Computational notes on a 93-residue minibinder against a DUF370 domain-containing protein from unclassified Bacillus

The target is a DUF370 domain-containing protein from unclassified Bacillus, possibly a single domain of it.

Target sequence: MYVHVGEDVLVQSNDIIAILDKGSVHDSPIMLEFFQIRNHEIINLSKGEYKSIIITKHQVYLSPLASNTLNKRTKYGSQQISFK

Starting binder sequence: GEKKFTIFPDSPIGRKILEALSSDKKKPIILYSRSELLLFATLAILEAAFGSKNISKVKVQQAPSKESAEEQKKKAEELKNKNVEAYVLLFDD

Backbone model:
Amino acid sequence: MYVHVGEDVLVQSNDIIAILDKGSVHDSPIMLEFFQIRNHEIINLSKGEYKSIIITKHQVYLSPLASNTLNKRTKYGSQQISFK
Amino acid sequence: GEKKFTIFPDSPIGRKILEALSSDKKKPIILYSRSELLLFATLAILEAAFGSKNISKVKVQQAPSKESAEEQKKKAEELKNKNVEAYVLLFDD
Repeated sequence: MYVHVGEDVLVQSNDIIAILDKGSVHDSPIMLEFFQIRNHEIINLSKGEYKSIIITKHQVYLSPLASNTLNKRTKYGSQQISFK
Repeated sequence: GEKKFTIFPDSPIGRKILEALSSDKKKPIILYSRSELLLFATLAILEAAFGSKNISKVKVQQAPSKESAEEQKKKAEELKNKNVEAYVLLFDD
């Protein structure tokens, strides 16, 4: 099963570990460190500002699609978790 | 504000992340894997869930890259035996 994650890129749904909303992690020190250190494992699919982060076993994608849009494309294979 | 993560339980790794999120937050968590990417991603998700103040209770131990799946399992069990008050998560890749 494949999910469109932007720029005609398809990712197998069973390779996807998590989809993060940009607003959920924009102030995370751990996430900021990851972007600085693991840049070679990041595939940016956005021409402008990205909206979501897709974590797979081998790659991280920055997607111009909102996390809600991606969640709808995965339907019954995912569980959304909210924190305050 | 509100933080939102979507986890994929069909992924074996996603399932283990959900287990960590459901664990007793009083217990320390030890993450064990050959994959630095998986360790980092899991730590970021746990930080968002537990807050930065509580992330110091999460320990990361990276396994050697050439370690077999059975060796990883054995070492994870050794970690459990040495840390009876901890929730040990093995991420196989």

The structures and the outcomes described here are all computed; none comes from an assay.

The first candidate carries one edit to the starting design, Leu37 to Phe, in the binder's second helix. The calculation favors it plainly. Leu37 reaches target residues Phe34 and Val60; Phe keeps both and adds Glu41, Lys57, His58 and Gln59. The larger aromatic ring probably helps by covering more of this mixed patch. Phe37 is carried forward in the new template.

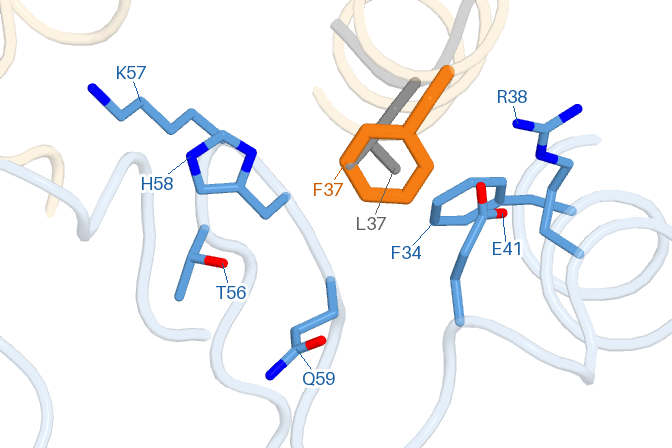
Close-up of Leu37 to Phe with target residues Phe34, Arg38, Glu41, Thr56, Lys57, His58 and Gln59. Throughout, dashed lines are the polar contacts of just the one model drawn; the discussion ignores those that don't recur across predictions.

The next candidate combines Lys4 to Gln, in the first strand, with Glu47 to Phe and Ala49 to Tyr, both in helix 2. The modelled interaction becomes far weaker, and the template stays. In the template, Lys4 hydrogen-bonds through its backbone to target Ser24 and touches Gln80, Glu47 hydrogen-bonds to Ser28 and to the backbone of Ile30, and small Ala49 rests against Phe83. The edited binder cannot be placed reliably, so its new contacts cannot be read. Two bulky rings replacing an acid and a small residue may be too much for this surface, but the edits are not separated.

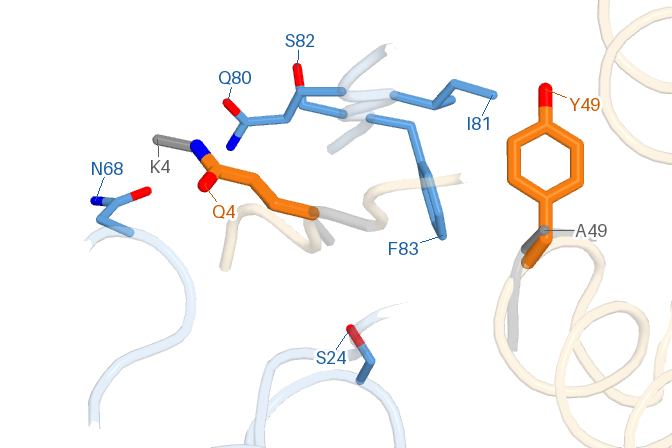
Close-up of Lys4 to Gln and Ala49 to Tyr with target residues Ser24, Asn68, Gln80, Ile81, Ser82 and Phe83.

Glu2 to Asp in the N-terminal loop, Leu18 to Asp in helix 1 and Glu47 to Gln in helix 2 are tried together. This candidate underperforms the template in silico and is set aside. Gln47 retains every contact of Glu47 with Ser28 and Ile30. Asp2, however, loses Ser82, and Asp18 loses Ile81, where Leu18 had made a greasy contact; a charged side chain is probably a poor partner for that isoleucine. Nearby, binder Lys3 also loses its backbone pairing with Phe83.

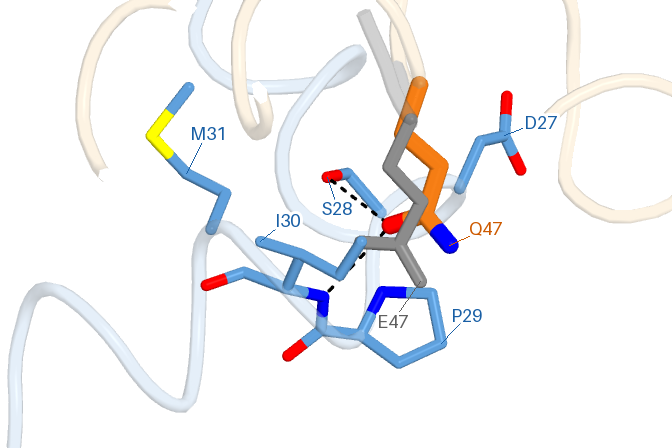
Close-up of Glu47 to Gln with target residues Asp27, Ser28, Pro29, Ile30 and Met31.

Another candidate makes Pro9 to Glu, in the loop after strand 1, returns Phe37 to Leu, and changes Phe40 to His in helix 2. The calculation sees no real difference, and the template is kept. Glu9 trades Tyr76 and Gln79 for a backbone pairing with Gly77. Leu37 gives up Glu41, Lys57 and Gln59, while His40 keeps Glu33 and Phe34 but loses Ile30, Ile37 and Arg38. Fewer helix contacts would suggest a loss, so the contacts do not explain the tie; gains along the strand, such as Ile7 pairing with Gln79, may offset them.

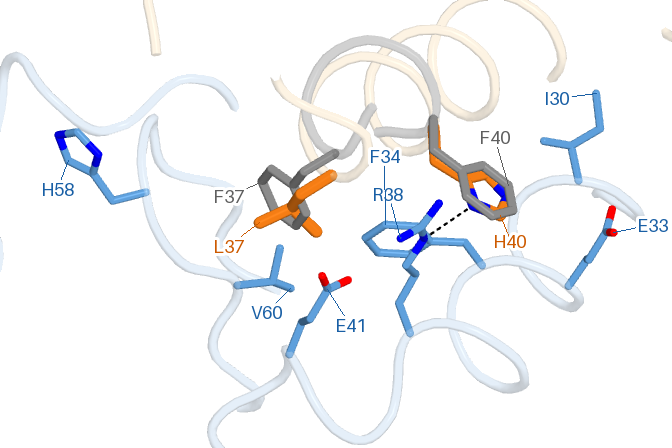
Close-up of Phe37 to Leu and Phe40 to His with target residues Ile30, Glu33, Phe34, Arg38, Glu41, His58 and Val60.

Phe5 to Ile in strand 1 comes next, with Glu36 to Lys and Phe40 to Val in helix 2. Predicted binding is essentially unchanged, so none of these edits is carried forward. Ile5 keeps its backbone pairing with Ile81 and its contacts with Leu20 and Phe83, losing only Ser24. Lys36 forfeits the salt bridge to Arg38, as expected when two positive charges face each other, and Val40 retains only Phe34 from a wider set. The surface apparently tolerates these losses in combination.

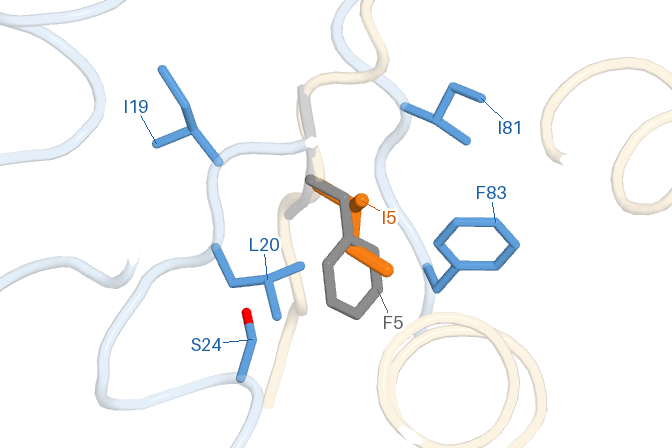
Close-up of Phe5 to Ile with target residues Ile19, Leu20, Ser24, Ile81 and Phe83.

The following candidate has Thr6 to Gly in strand 1, plus Leu43 to Lys and Ala48 to Val in helix 2. It is predicted to strengthen binding, and all three edits enter the template. Gly6 keeps the backbone pairing with Ile19 but drops the hydrogen bond to Asn71. Lys43 still lies against Ile30. Val48 gains firm contacts with Leu20, Met31 and Phe83, where Ala48 had only slight ones. That added nonpolar contact is a plausible source of the gain, though the bundle does not isolate it.

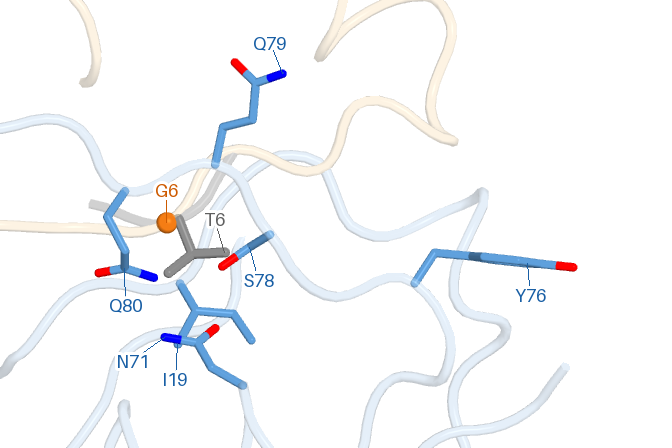
Close-up of Thr6 to Gly with target residues Ile19, Asn71, Tyr76, Ser78, Gln79 and Gln80.

On this template, Glu2 to His and Lys3 to Arg alter the N-terminal loop, and Glu36 to Ile alters helix 2. The result is a tie, and the template stands. His2 exchanges its hydrogen bond with Ser82 for contact with Lys84. Arg3 preserves the salt bridge to Asp27 and the backbone pairing with Phe83, as its matching charge would suggest. Ile36, being uncharged, cannot keep the salt bridge to Arg38.

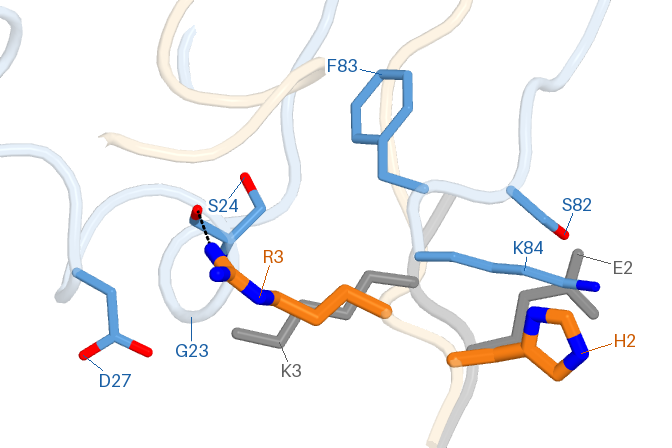
Close-up of Lys3 to Arg and Glu2 to His with target residues Gly23, Ser24, Asp27, Ser82, Phe83 and Lys84.

Glu2 to Tyr, Gly6 to Tyr and Ser52 to Trp place aromatic residues in the N-terminal loop, strand 1 and helix 3. The modelled interaction is no stronger and no weaker overall, and the edits are dropped. Tyr2 moves from Ser82 to Phe83 and Lys84. Tyr6 keeps the pairing with Ile19 and spreads over Ser67, Asn68, Asn71, Ser78 and Gln80. Trp52 gains Asp27, including a hydrogen bond to its backbone, and Pro29. Meanwhile, Phe40 loses Ile30 and Glu33, which may cancel some of the benefit.

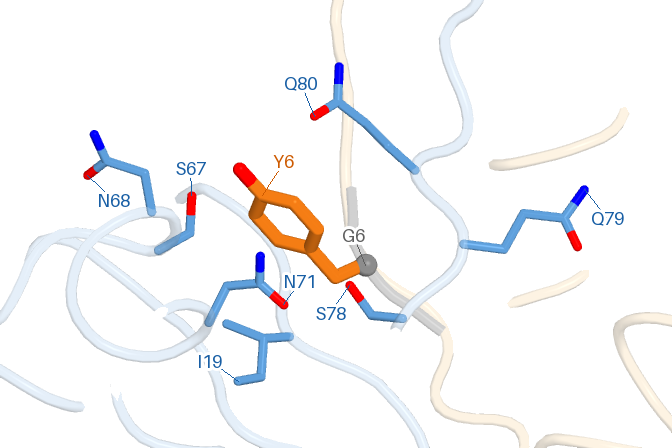
Close-up of Gly6 to Tyr with target residues Ile19, Ser67, Asn68, Asn71, Ser78, Gln79 and Gln80.

Gly6 to Thr is then tested alone, restoring the starting residue in strand 1. It is computed to be neutral, and Gly6 remains. Thr recovers the hydrogen bond and contact with Asn71 while keeping the backbone pairing with Ile19. The shared pairing probably matters more here than the small polar side chain.

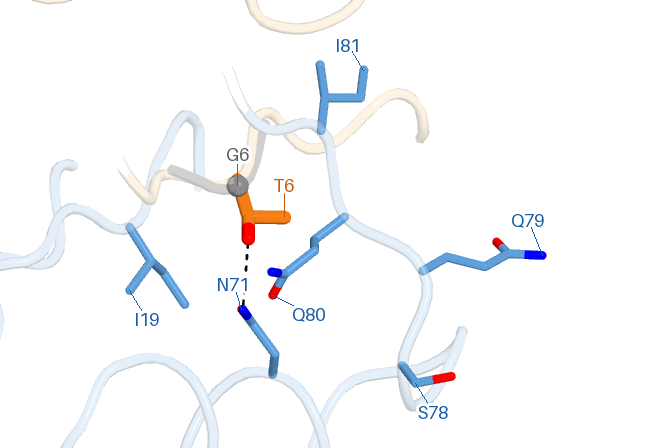
Close-up of Gly6 to Thr with target residues Ile19, Asn71, Ser78, Gln79, Gln80 and Ile81.

The same Gly6 to Thr edit returns with Phe8 to Asn and Pro9 to Thr in the adjoining loop. Again the calculation finds about equal binding, and the template is unchanged. Thr6 regains Asn71. Asn8 gives up Phe8's contacts with Ile19, Thr74 and Ser78, but its side chain hydrogen-bonds to the backbones of Ser13 and Ile16, and its backbone still pairs with Ile17. Thr9 adds hydrogen bonds to Gly77. Polar bonds may be standing in for lost nonpolar contact.

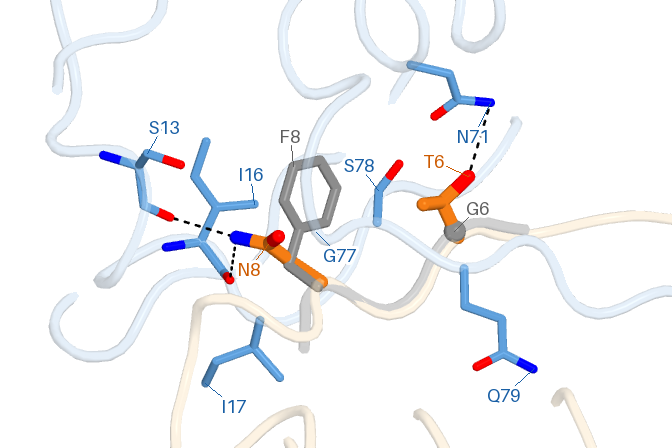
Close-up of Phe8 to Asn and Gly6 to Thr with target residues Ser13, Ile16, Ile17, Asn71, Gly77, Ser78 and Gln79.

Gly14 to Leu in helix 1 joins Ala44 to Ser and Ala49 to Arg in helix 2. This set is strongly disfavored by the calculation and is rejected. Gly14 lies near target Ile17, Ala44 against Ile30 and Met31, and Ala49 near Phe83. With the edits, the model no longer settles on a trustworthy placement. Leu and Arg are much larger than the residues they replace, so crowding is a possible cause, but no single edit can be blamed.

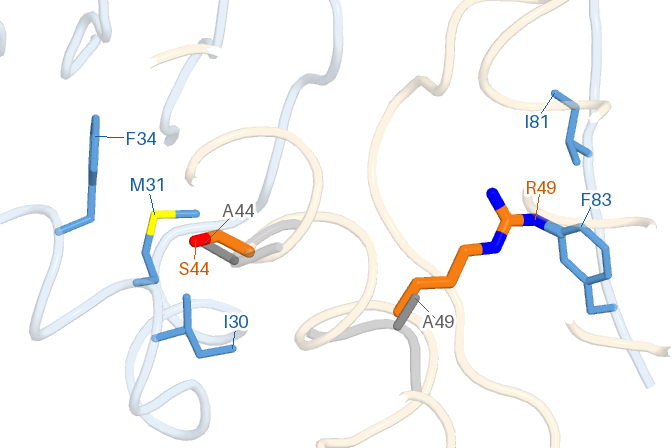
Close-up of Ala44 to Ser and Ala49 to Arg with target residues Ile30, Met31, Phe34, Ile81 and Phe83.

The next set is Ile17 to Leu in helix 1, with Phe40 to Met and Ala41 to Ser in helix 2. It outperforms the template in silico, and all three edits are adopted. Leu17 stays at the edge of target Ile17, as the binder's own Ile17 did. Met40 keeps Phe34, Ile37 and Arg38 while releasing Ile30 and Glu33, and Ser41 still touches Phe34. Binder Ile45 gains target Ile17, but Val48 loses Met31. These modest shifts do not clearly account for the improvement.

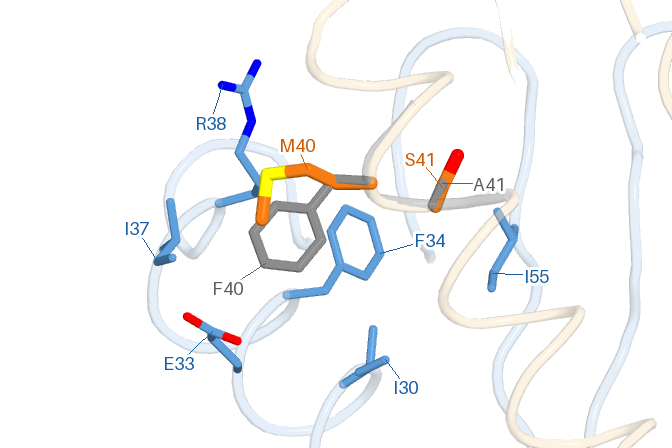
Close-up of Phe40 to Met and Ala41 to Ser with target residues Ile30, Glu33, Phe34, Ile37, Arg38 and Ile55.

Phe8 to Tyr and Pro9 to Val change the loop after strand 1, while Val48 to Thr changes helix 2. Together they are predicted to weaken binding, and the template is retained. Tyr8 gains a hydrogen bond to Ser13 but loses Ala18, Gly77 and Ser78. Val9 gains Tyr76, Gln79 and a backbone pairing with Gly77. Thr48 swaps Leu20 and Ser24 for Ser28, Met31 and Phe83. The local gains do not explain the decline; elsewhere, Met40 loses Phe34 and Ile37, and Lys43 loses Ile30.

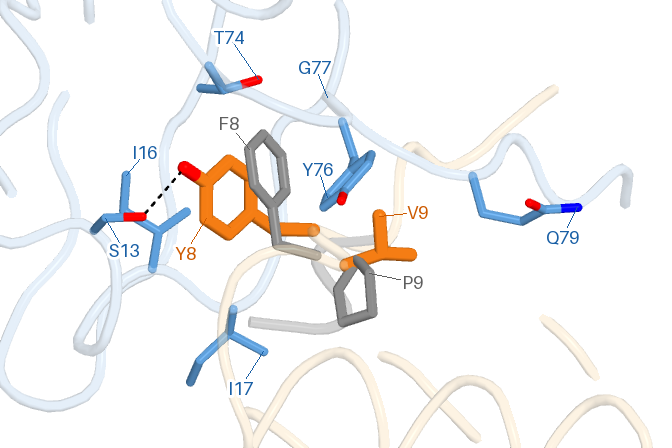
Close-up of Phe8 to Tyr and Pro9 to Val with target residues Ser13, Ile16, Ile17, Thr74, Tyr76, Gly77 and Gln79.

Phe8 to Asn is now examined by itself. The change is computed to be neutral, so Phe8 stays for now. Asn8 loses the broad nonpolar contact of Phe8, yet its side chain hydrogen-bonds to the backbones of Ser13 and Ile16, and the backbone pairing with Ile17 survives. The exchange of greasy contact for polar bonds seems roughly even.

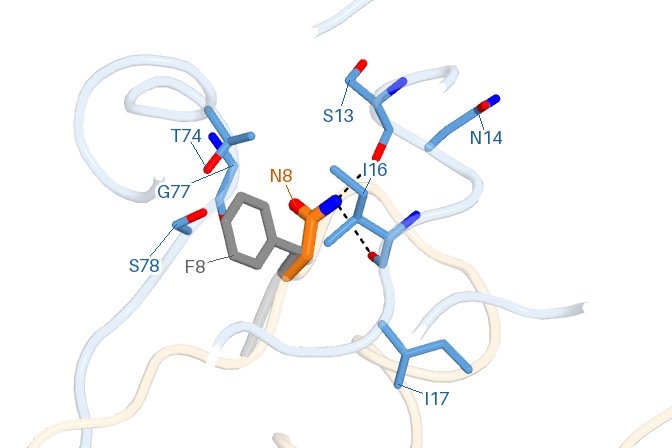
Close-up of Phe8 to Asn with target residues Ser13, Asn14, Ile16, Ile17, Thr74, Gly77 and Ser78.

A further candidate pairs two N-terminal loop edits, Glu2 to Lys and Lys3 to Gly, with Glu47 to Trp in helix 2. Its modelled interaction is far weaker, and the edits are discarded. In the template, Glu2 hydrogen-bonds to Ser82, Lys3 forms a salt bridge with Asp27, and Glu47 bonds to Ser28 and the backbone of Ile30. The edited complex has no dependable placement. Gly3 cannot form the salt bridge, and Trp47 lacks the acid, so lost polar anchoring is a reasonable but unproven explanation.

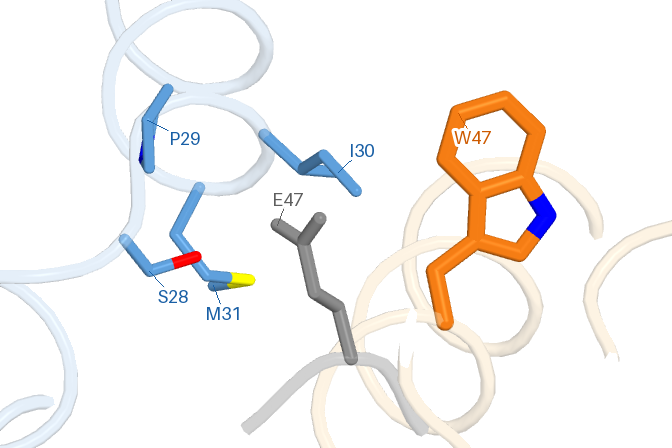
Close-up of Glu47 to Trp with target residues Ser28, Pro29, Ile30 and Met31.

Phe8 to Asn appears once more, now with Glu2 to Pro in the N-terminal loop and Lys57 to Arg in helix 3. The calculation favors this combination, and all three edits pass into the template. Pro2 loses Ser82 and makes no lasting contact, while residue 57 has none before or after. Asn8 again bonds to the backbones of Ser13 and Ile16, keeps its pairing with Ile17, and also touches Ile81. As Asn8 alone is neutral, it does not explain the gain by itself, and the contacts do not show what does.

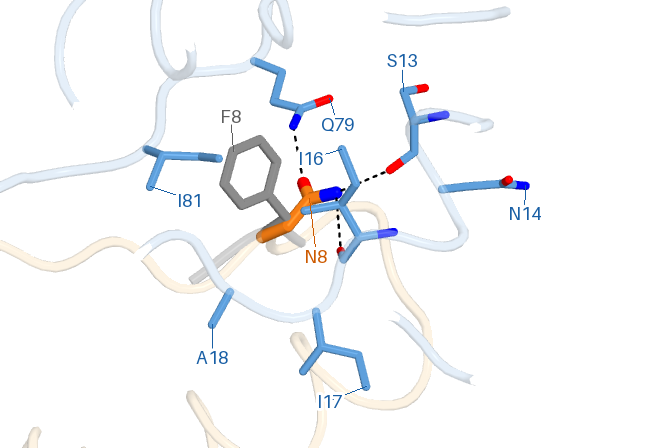
Close-up of Phe8 to Asn with target residues Ser13, Asn14, Ile16, Ile17, Ala18, Gln79 and Ile81.

Phe37 to Tyr and Glu47 to Met in helix 2 are combined with Asp93 to Asn at the C-terminal end. The trio is computed to be unfavorable, and the template holds. Tyr37 keeps every contact of Phe37 and adds hydrogen bonds to the backbones of Thr56 and Gln59. Met47 keeps Ile30 but loses the hydrogen bonds to Ser28 and the Ile30 backbone, which a nonpolar side chain cannot replace. That loss may contribute. Residue 93 only grazes Lys57 in either form.

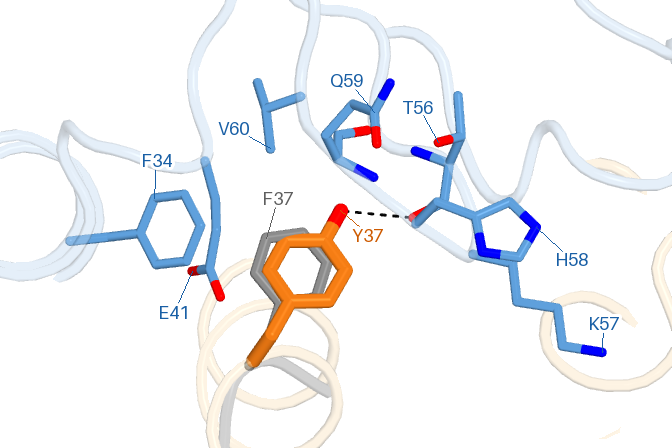
Close-up of Phe37 to Tyr with target residues Phe34, Glu41, Thr56, Lys57, His58, Gln59 and Val60.

Pro9 to Glu is tried alone in the loop after strand 1. Predicted binding does not move appreciably, and Pro9 is kept. Pro9 has only slight contact with Gln79, Gln80 and Ile81, and Glu9 has none that lasts. With so little at stake, a neutral result is unsurprising.

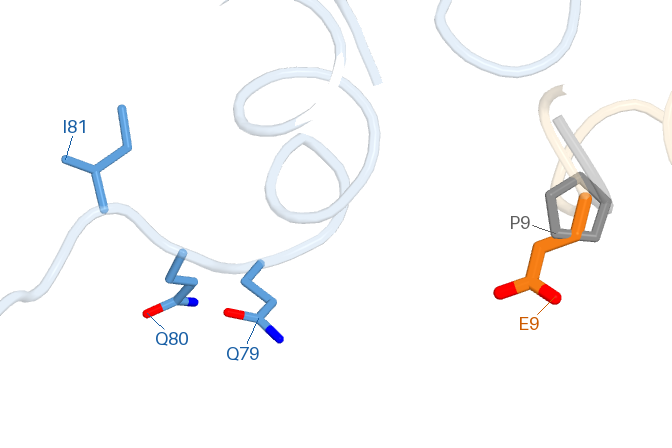
Close-up of Pro9 to Glu with target residues Gln79, Gln80 and Ile81.

Lys4 to Glu in strand 1, Asp10 to Thr in the following loop and Phe37 to Thr in helix 2 form another candidate. It underperforms in silico, and the template remains. Glu4 loses the backbone bonds with Asp21 and Ser24; its negative charge near Asp21 is probably unhelpful. Thr10 gives up Gln79 for slight contact with Ser13 and Asn14. Thr37 gains a hydrogen bond to Glu41 but is too small to keep Lys57, His58, Gln59 and Val60.

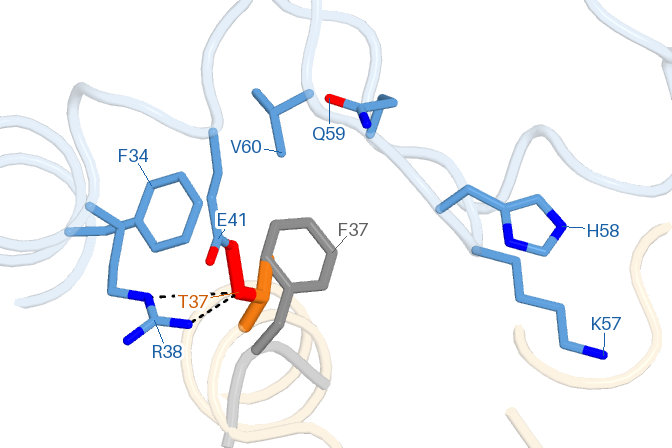
Close-up of Phe37 to Thr with target residues Phe34, Arg38, Glu41, Lys57, His58, Gln59 and Val60.

The best design is therefore the template carrying Pro2, Gly6, Asn8, Leu17, Phe37, Met40, Ser41, Lys43, Val48 and Arg57. Its predicted binding is much stronger than that of the starting design.

Final binder sequence: GPKKFGINPDSPIGRKLLEALSSDKKKPIILYSRSEFLLMSTKAILEVAFGSKNISRVKVQQAPSKESAEEQKKKAEELKNKNVEAYVLLFDD

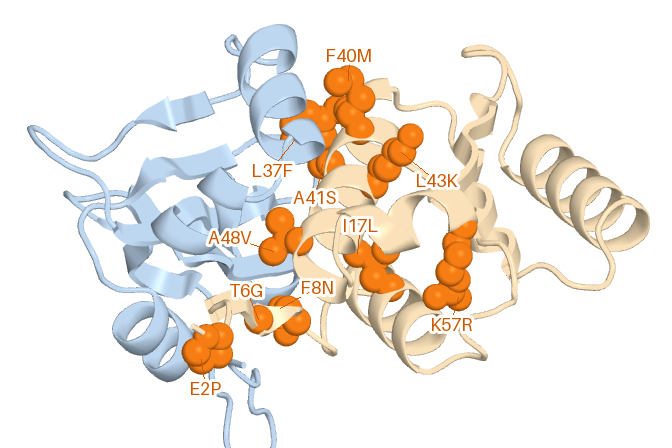
The whole final complex, with the target pale blue, the binder pale orange, and side chains that differ from the start shown as orange spheres.

Taken together, the predictions favor a broad aromatic side chain at binder position 37, over target Phe34, Glu41, Lys57, His58, Gln59 and Val60. Phe over Leu is the one clear gain from a single edit, although Leu returns in a neutral combination; Tyr and Thr appear only in weaker ones. At position 47, they favor keeping Glu, which bonds to Ser28 and the Ile30 backbone. Every replacement there, whether Gln, Met, Phe or Trp, occurs in a losing set, but never alone. Strand 1 should preserve its backbone pairing, notably with Ile19 through position 6, where Gly and Thr perform alike. At position 8, Phe and Asn are interchangeable when tested alone, and position 9 tolerates Glu. Lys4 is best left in place, since both Gln and Glu come with losses, and Lys or Arg at position 3 can meet Asp27. Helix 2 benefits from compact or nonpolar residues facing Ile30, Met31 and Phe34, with Met acceptable at position 40. The cautions are large side chains at position 49 near Phe83, an acid at position 18 near Ile81, and loss of the acid at position 47; each rests on combined edits and remains provisional.